# Nanobody edits against holo-[acyl-carrier-protein] synthase

The target is holo-[acyl-carrier-protein] synthase from Bacillota.

Target sequence: MKIFVGTDLIEIERIKKSCQSRRFCERVYSEKELTLFSQKKNPYESMAANWAAKESFAKALGTGVEGFALNEVSCLRDEFGCPYLELTGNALLAAENRRLTFAVSLSHIKDIASAVVIAYEKEDKNG

Starting nanobody, numbered sequentially along the chain: QVQLVESGGGLVQAGGSLRLSCAASGFTFSRYNMGWYRQAPGKEREFVAAINSSGGTTYYADSVKGRFTISRDNAKNTVYLQMNSLKPEDTAVYYCAVYKRYVTRSGESYIYWGQGTQVTVSS

Predicted complex (target, then binder):
């Protein structure tokens, strides 16, 4: 089984500054992600981690970000707070064409957020 | 609600050509990637071709590269599959598909399918 890895680090303050623009945030984050952030008193740590997840996804896929819009890769949280990805648009098509699925882990320390994305061959059980 | 209606299937001799069409409704067609899949009797549904929302990027299964061409007309909400140099192995029900989303935690692909159109290639 082939495994591909992407990782990224981002300063939380750089995301905070960039997201002063509502237009920028809407181009980078999906509606589901923006909803997630709106439920937080201080969302910038999560926003930065989600940015790192999108960059890590692009690195793991090997295409960079030029093949899809960043808001086509949503980094969401399950009921236990564990991160996962939801793919749409060109990001979904690129992943499906290579039959890849993904795991994601997020972390932060002080002013830095990070993400690791692991891409691997999915088992297709859809008939 | 998503509706995909395939047409253009039929019986054709080996070496012949067919053009499949898929009329789409119930969603903003120009925002979504489209694809074609096929299923032969007793086999699993398999990928044939895909095209991104703008039409600028296409993907093909190895078994059809050079013979099949996917295209789309966003003004007509229609995706096409031009099938040339047909072989008996291409005999299958051909399904139009729209790719809505994929969720990694559950492994669920939200792909919507048409009812299919039969293509039969006689030897």
């Amino acid at each position: 089984m082939k495994i591909f890895v992407g990782t990224d680090l981002i300063e939380i303050e750089r995301i905070k500054k960039s997201c002063q623009s509502r237009r920028f945030c809407e181009r980078v984050y999906s509606e589901k992600e923006l909803t997630l952030f709106s439920q937080k008193k201080n969302p910038y740590e999560s926003m930065a981690a989600n940015w790192a997840a999108k960059e890590s996804f692009a690195k793991a896929l090997g295409t960079g970000v030029e093949g899809f819009a960043l808001n086509e890769v949503s980094c969401l949280r399950d009921e236990f707070g564990c991160p996962y990805l939801e793919l749409t648009g060109n990001a979904l098509l690129a992943a499906e064409n290579r039959r890849l699925t993904f795991a994601v882990s997020l972390s932060h320390i002080k002013d830095i957020a990070s993400a690791v994305v692991i891409a691997y061959e999915k088992e297709d059980k859809n008939g | 609600q998503v509706q995909l209606v395939e047409s253009g299937g039929g019986l054709v001799q080996a070496g012949g050509s067919l053009r499949l069409s898929c009329a789409a409704s119930g969603f903003t067609f120009s925002r979504y990637n489209m694809g074609w899949y096929r299923q032969a009797p007793g086999k699993e549904r398999e990928f044939v071709a895909a095209i991104n929302s703008s039409g600028g990027t296409t993907y093909y299964a190895d078994s059809v590269k050079g013979r099949f061409t996917i295209s789309r007309d966003n003004a007509k909400n229609t995706v096409y599959l031009q099938m040339n140099s047909l072989k008996p192995e291409d005999t299958a029900v051909y399904y139009c598909a729209v790719y809505k989303r994929y969720v990694t935690r559950s492994g669920e692909s939200y792909i919507y399918w048409g009812q299919g159109t039969q293509v039969t290639v006689s030897s």

All structures and binding effects here are computed rather than measured.

## The CDR3 loop

Problem: Rate the binder's CDR3 edit E108K as positive, negative or null for predicted affinity.

Solution: Positive, most likely, and this mutant becomes the current lead. Neither glutamate nor lysine keeps a steady contact with the target, but the neighbouring binder residue S109 gains a hydrogen bond to target E96. The charge reversal may act indirectly, perhaps by making the loop more compatible with that acidic residue.

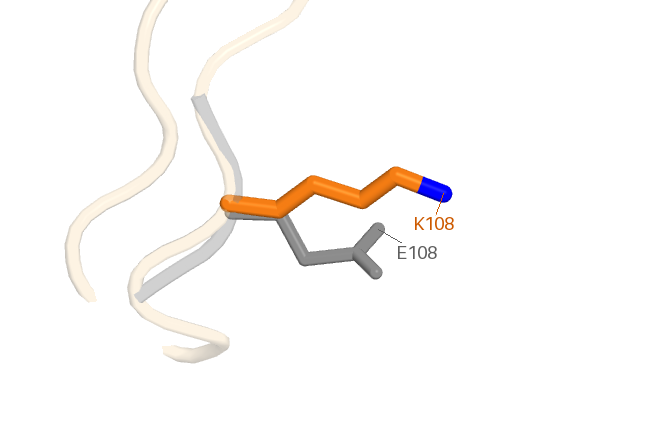
E108K, with the old side chain gray and the new one orange; target residues, blue in close-ups, are too distant to appear here. The close-ups each come from a single predicted structure, whose polar contacts are dashed; the text follows the consensus of the predictions, so the two can differ.

Problem: For the CDR3 mutant Y99I, indicate the direction of any change in binding.

Solution: Downward: predicted binding deteriorates sharply, and the edit is dropped. Binder Y99 rests against L92 and L93 on a target helix. With isoleucine, the complex has no reliable modelled arrangement, which suggests that the shorter, branched side chain cannot cover these leucines as the aromatic ring does.

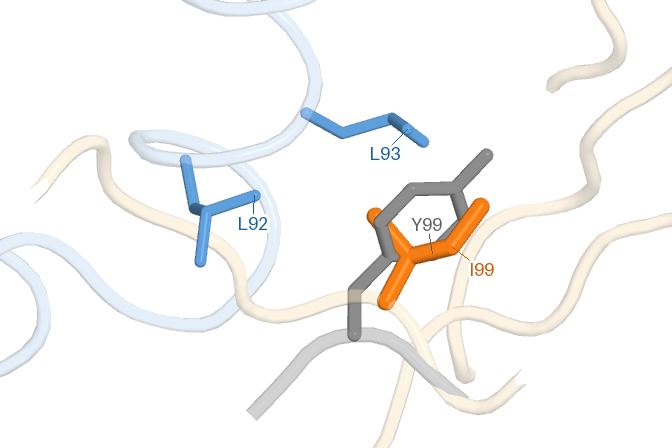
Y99I laid onto the earlier design's pose, beside target L92 and L93.

## The margins of the interface

Problem: If I51Y goes into the binder's CDR2, is the complex more or less stable?

Solution: Far less stable, by prediction, so I51 stays. This isoleucine only grazes target L93, yet the mutant cannot be placed on the target with confidence. So slight a contact does not explain the loss; the bulky tyrosine may instead disturb the nanobody's own packing.

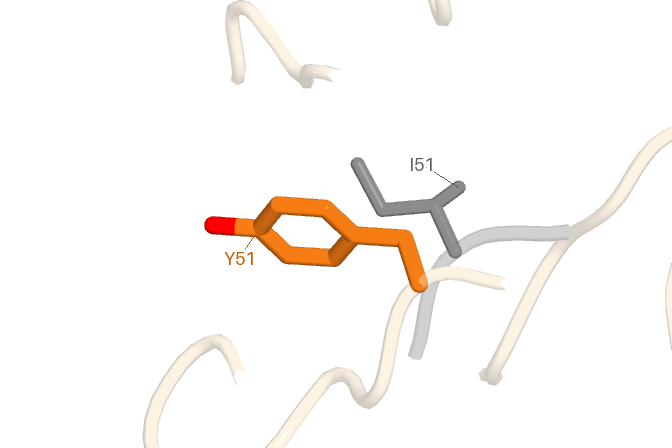
I51Y, with no target residue near enough to draw.

Problem: Does the CDR3 mutant K100S outperform the current lead at binding?

Solution: No, it is predicted to underperform by a wide margin and is set aside. Binder K100 brushes target L87, T88 and L92, while the serine mutant yields no dependable binding geometry. Those faint contacts leave the size of the drop unexplained.

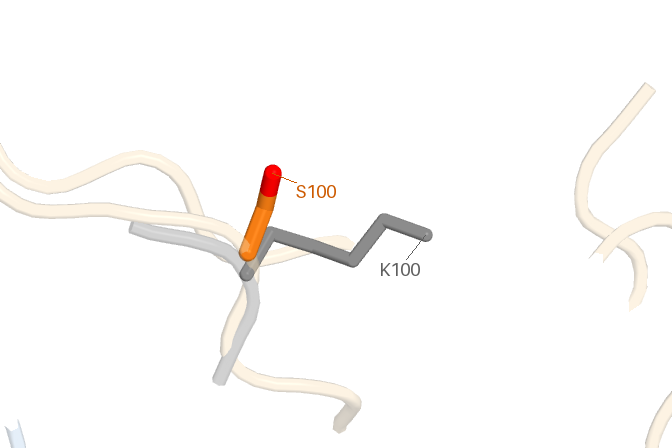
K100S, with no target residue within drawing range.

## CDR1 and the target surface around G89

Problem: Does N33P, in CDR1, make this binder stickier to the target?

Solution: Yes, much stickier in the prediction, and N33P/E108K becomes the current lead. Binder N33 lies against target G89 and L93 and hydrogen-bonds to the G89 backbone. Proline gives up that bond but keeps the packing. Elsewhere, binder S53 gains backbone and side-chain hydrogen bonds to target N90, while binder S109 loses its bond to target E96. Proline's rigid ring may seat the neighbouring CDR2 more favorably against the start of the target helix.

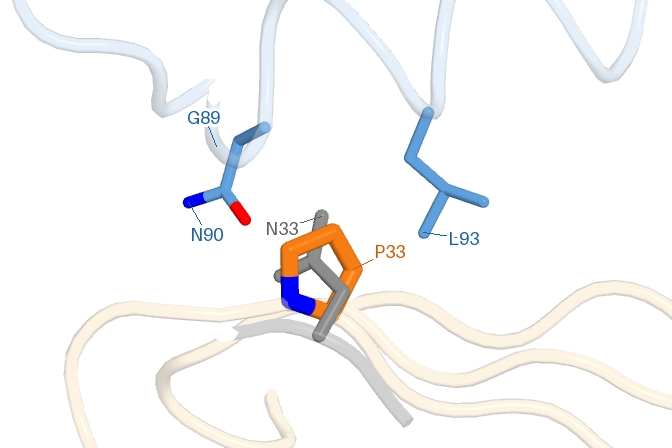
N33P with target G89, N90 and L93.

## CDR3 along the target strand

Problem: True or false: relative to the current lead, the CDR3 edit Y102K favors binding.

Solution: False; it is predicted to disfavor binding strongly, so Y102 stays. This binder tyrosine pairs backbone to backbone with target L87, nestles among target L87, L92, T101 and K122, and hydrogen-bonds to T101. The lysine mutant finds no convincing placement. Losing the ring and bringing a positive charge near target K122 could both contribute.

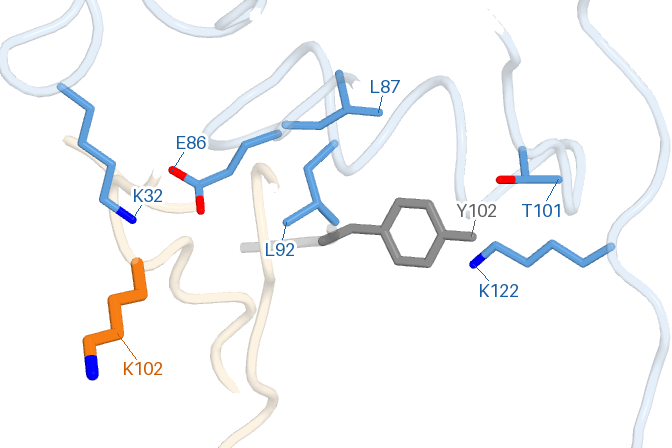
Y102K laid onto the earlier design's pose, among target residues including L87, L92, T101 and K122.

Problem: Rate Y102L, at the same binder position, as positive, negative or null for predicted affinity.

Solution: Negative, most likely, and the current lead stands. Leucine preserves the backbone bond to target L87 and the packing against L87 and L92, but loses the contacts with target T101 and K122. Binder V103 also parts from target E86. Hydrogen bonds gained from binder T104, R105 and G107 to target T101, P83 and K122, respectively, do not make up the difference. Hydrophobicity alone seems insufficient without tyrosine's reach and hydroxyl.

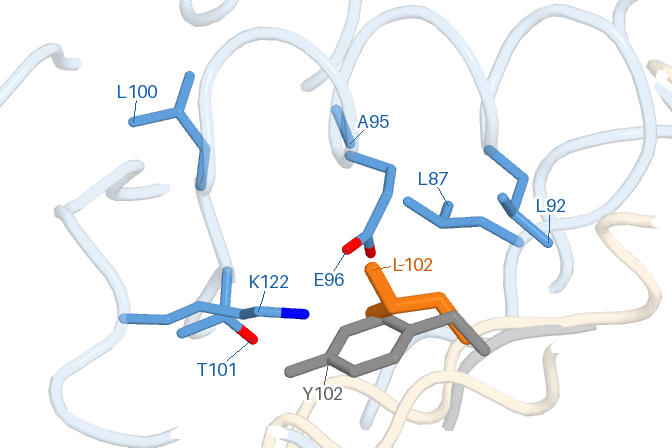
Y102L among target residues including L87, L92, T101 and K122.

Problem: For the CDR3 mutant R101G, which way does binding move, if at all?

Solution: Downward: computed binding weakens, and R101 is retained. This binder arginine leans on target E86 and forms a salt bridge with it, despite lying near the positive target K32. Glycine only skims target L87, T88 and L92, and binder Y102 loses its packing against L87. The salt bridge and support for the loop probably outweigh any repulsion.

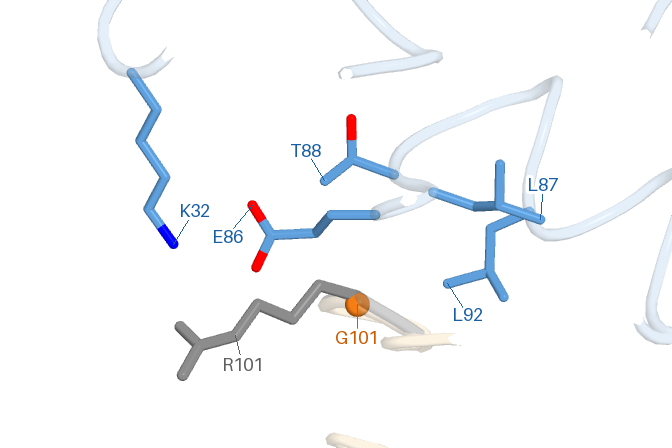
R101G with target K32, E86, L87, T88 and L92.

## Around the target helix from N90 to N97

Problem: If Y59N goes into the binder's CDR2, is the complex more or less stable?

Solution: Less stable, as modelled, so the edit is left out. Binder Y59 spans target L93 and N97, whereas asparagine reaches only N97. The small polar side chain presumably leaves part of the hydrophobic L93 uncovered.

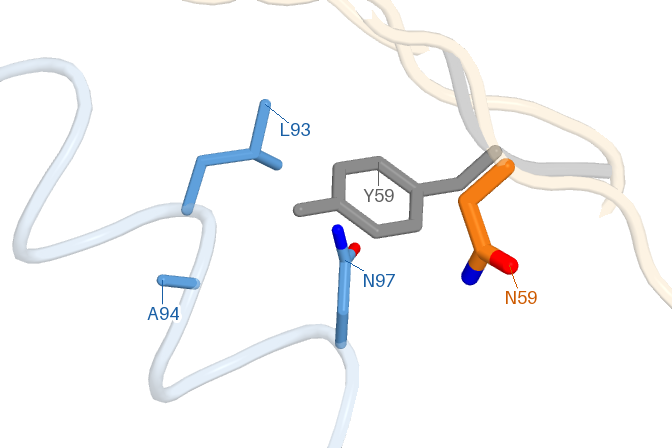
Y59N beside target L93, A94 and N97.

Problem: Does the CDR3 mutant K100L outperform the current lead at binding?

Solution: No, they are predicted to perform alike, and K100 stays. Leucine makes the same glancing contacts with target L87, T88 and L92. The positive charge therefore looks dispensable, and its removal cannot by itself account for the K100S result.

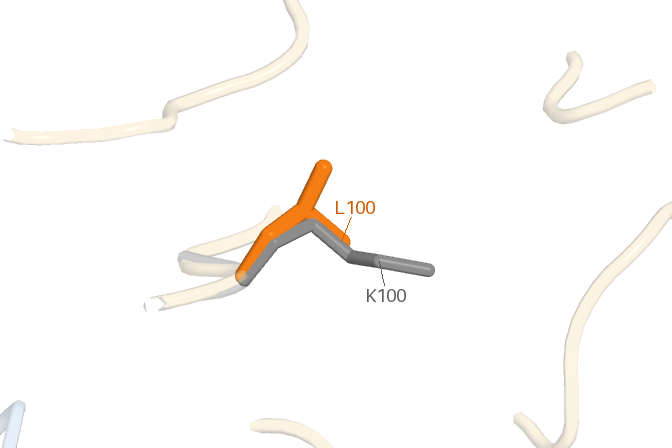
K100L, with no target residue close enough to show.

Problem: Does N52W, in CDR2, make this binder stickier to the target?

Solution: No, it is expected to be about equally sticky and is not adopted. Binder N52 sits against target N90; tryptophan keeps that contact and extends to target E66, G67 and L93. More contact brings no clear gain, perhaps because covering polar groups costs as much as the added packing returns.

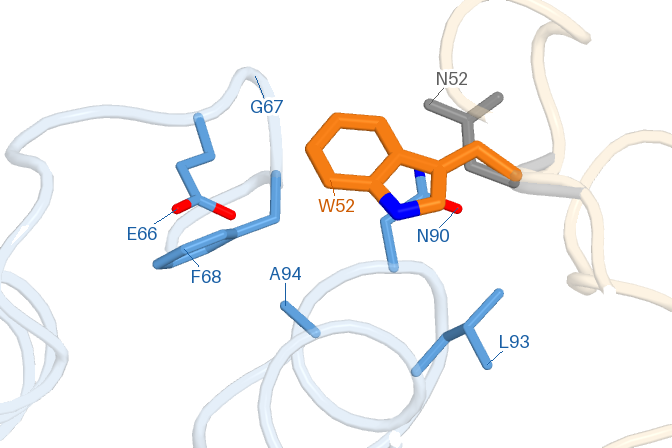
N52W among target residues including E66, G67, N90 and L93.

Problem: True or false: relative to the current lead, the CDR1 edit P33L favors binding.

Solution: False; it disfavors binding in the prediction, so proline remains. Leucine touches target N90 as well as G89 and L93. Binder Y37 and F47 gain contacts with target N97, and binder I111 with target L92. However, binder S53 loses its hydrogen bonds to target N90, and binder Y59 leaves target N97. The larger side chain appears to shift the nanobody into a less favorable fit.

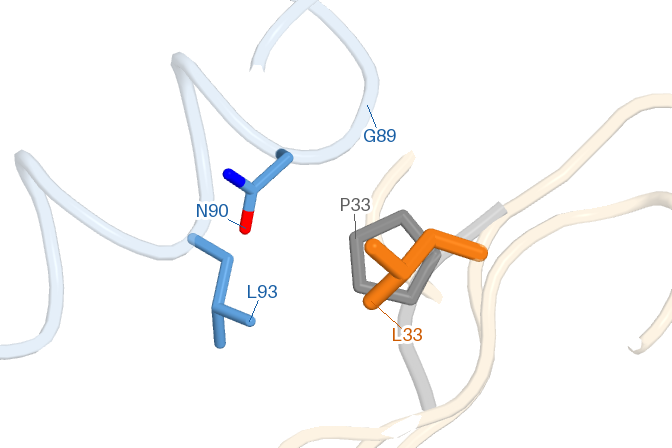
P33L with target G89, N90 and L93.

## CDR3 between strand and helix

Problem: Rate the CDR3 edit K100G as positive, negative or null for predicted affinity.

Solution: Null, most likely, leaving the current lead unchanged. Like lysine, glycine lightly touches target L87, T88 and L92, and it also grazes G89. With both leucine and glycine tolerated, neither size nor charge explains the serine result, although that mutant differs in lacking N33P.

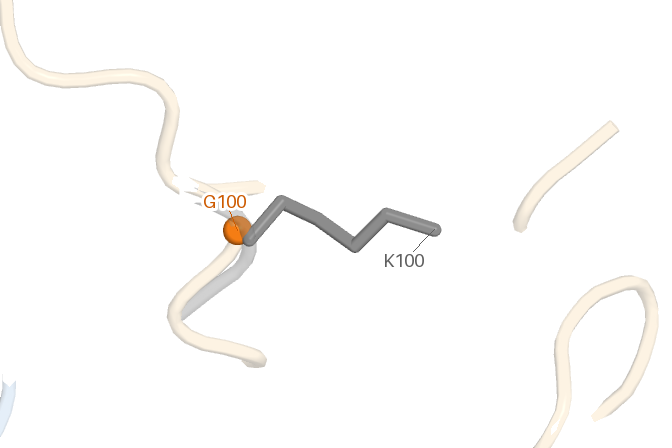
K100G, with the target too far away to draw.

Problem: For the CDR3 mutant Y102I, indicate the direction of any change in binding.

Solution: Steeply downward, according to the prediction, so tyrosine stays. Isoleucine keeps the backbone bond to target L87 and lies against target L92 and E96, but loses the packing with L87, T101 and K122 and the hydrogen bond to T101. Its branch close to the backbone may prevent the L87 packing that leucine retains.

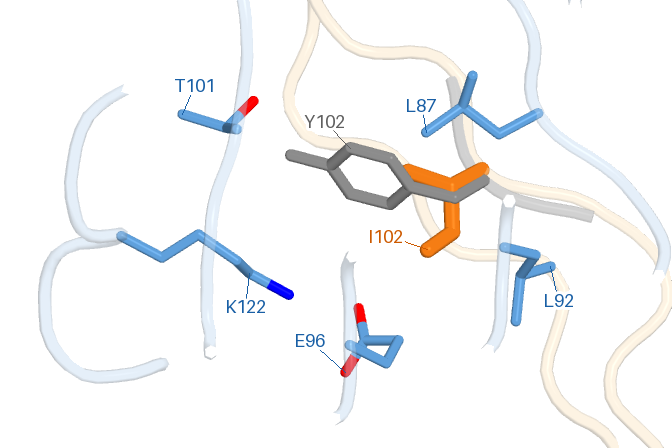
Y102I with target L87, L92, E96, T101 and K122.

Problem: If S109G goes into the binder's CDR3, is the complex more or less stable?

Solution: Less stable, as computed, and the edit is discarded. Binder S109 has only marginal contact with target E96 and K122, and glycine has no lasting target contact. The salt bridge from binder R101 to target E86 also disappears, hinting that added flexibility unsettles other parts of CDR3.

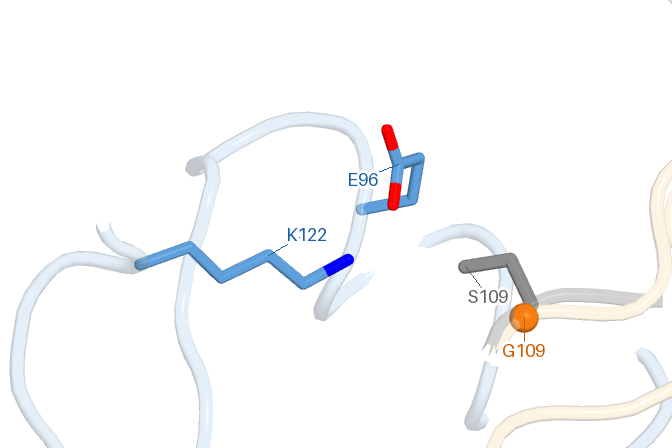
S109G near target E96 and K122.

Problem: Does the CDR3 mutant S109L outperform the current lead at binding?

Solution: Yes, it is predicted to outperform, and it becomes the current lead. Where serine scarcely reaches target E96 and K122, leucine settles against target L92 and E96. It probably extends the nonpolar cover of the helix, meeting both the leucine and the hydrocarbon portion of the glutamate.

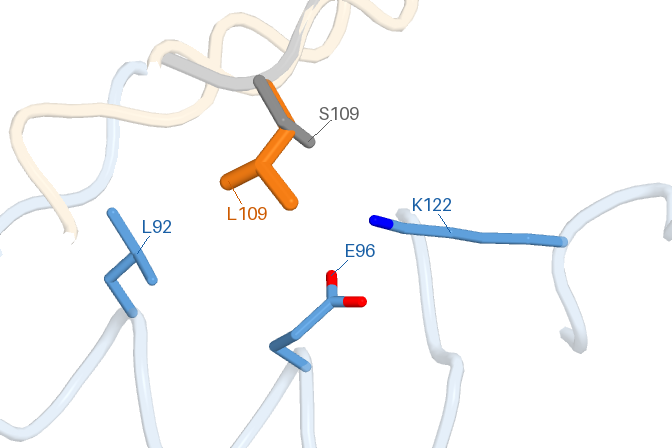
S109L with target L92, E96 and K122.

## What this target wants from a binder

The best design overall is N33P/E108K/S109L, predicted to bind far better than the starting nanobody, with a confidently modelled interface.

Final sequence: QVQLVESGGGLVQAGGSLRLSCAASGFTFSRYPMGWYRQAPGKEREFVAAINSSGGTTYYADSVKGRFTISRDNAKNTVYLQMNSLKPEDTAVYYCAVYKRYVTRSGKLYIYWGQGTQVTVSS

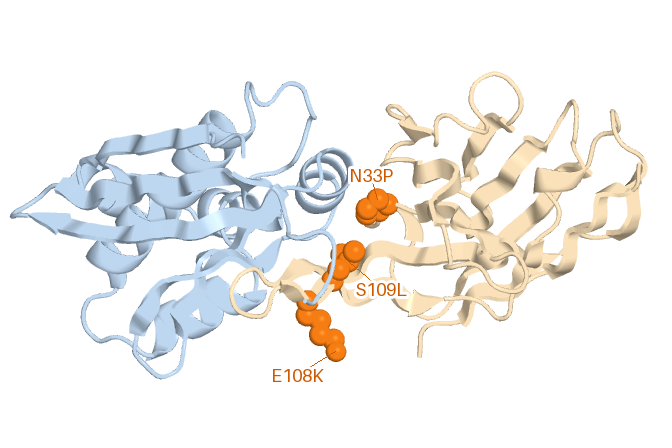
The whole final complex, with the target pale blue, the binder pale orange and the side chains changed by N33P/E108K/S109L as orange spheres.

The predictions favor a CDR3 that runs along the target strand, with binder Y102 and T104 making backbone hydrogen bonds to target L87 and L85. Tyrosine is preferred at binder position 102 over every replacement tried, and arginine at 101 supplies a salt bridge to target E86. Binder V103 lies against target Y84, and binder R105 pairs with target D78, though no edit tests positions 103 to 105.

On the helix, the predictions favor covering target L92 and L93 with aromatic side chains at binder positions 59 and 99, leucine at 109 and a compact proline at 33, while preserving the hydrogen bonds from binder S53 to target N90. Lysine is favored over glutamate at binder position 108, even without steady contact.

In the binder, they argue against shrinking the interface tyrosines, glycine at 101 or 109, leucine at 33, tyrosine at 51 and, for unclear reasons, serine at 100. Extra bulk at 52 adds contact but no predicted benefit.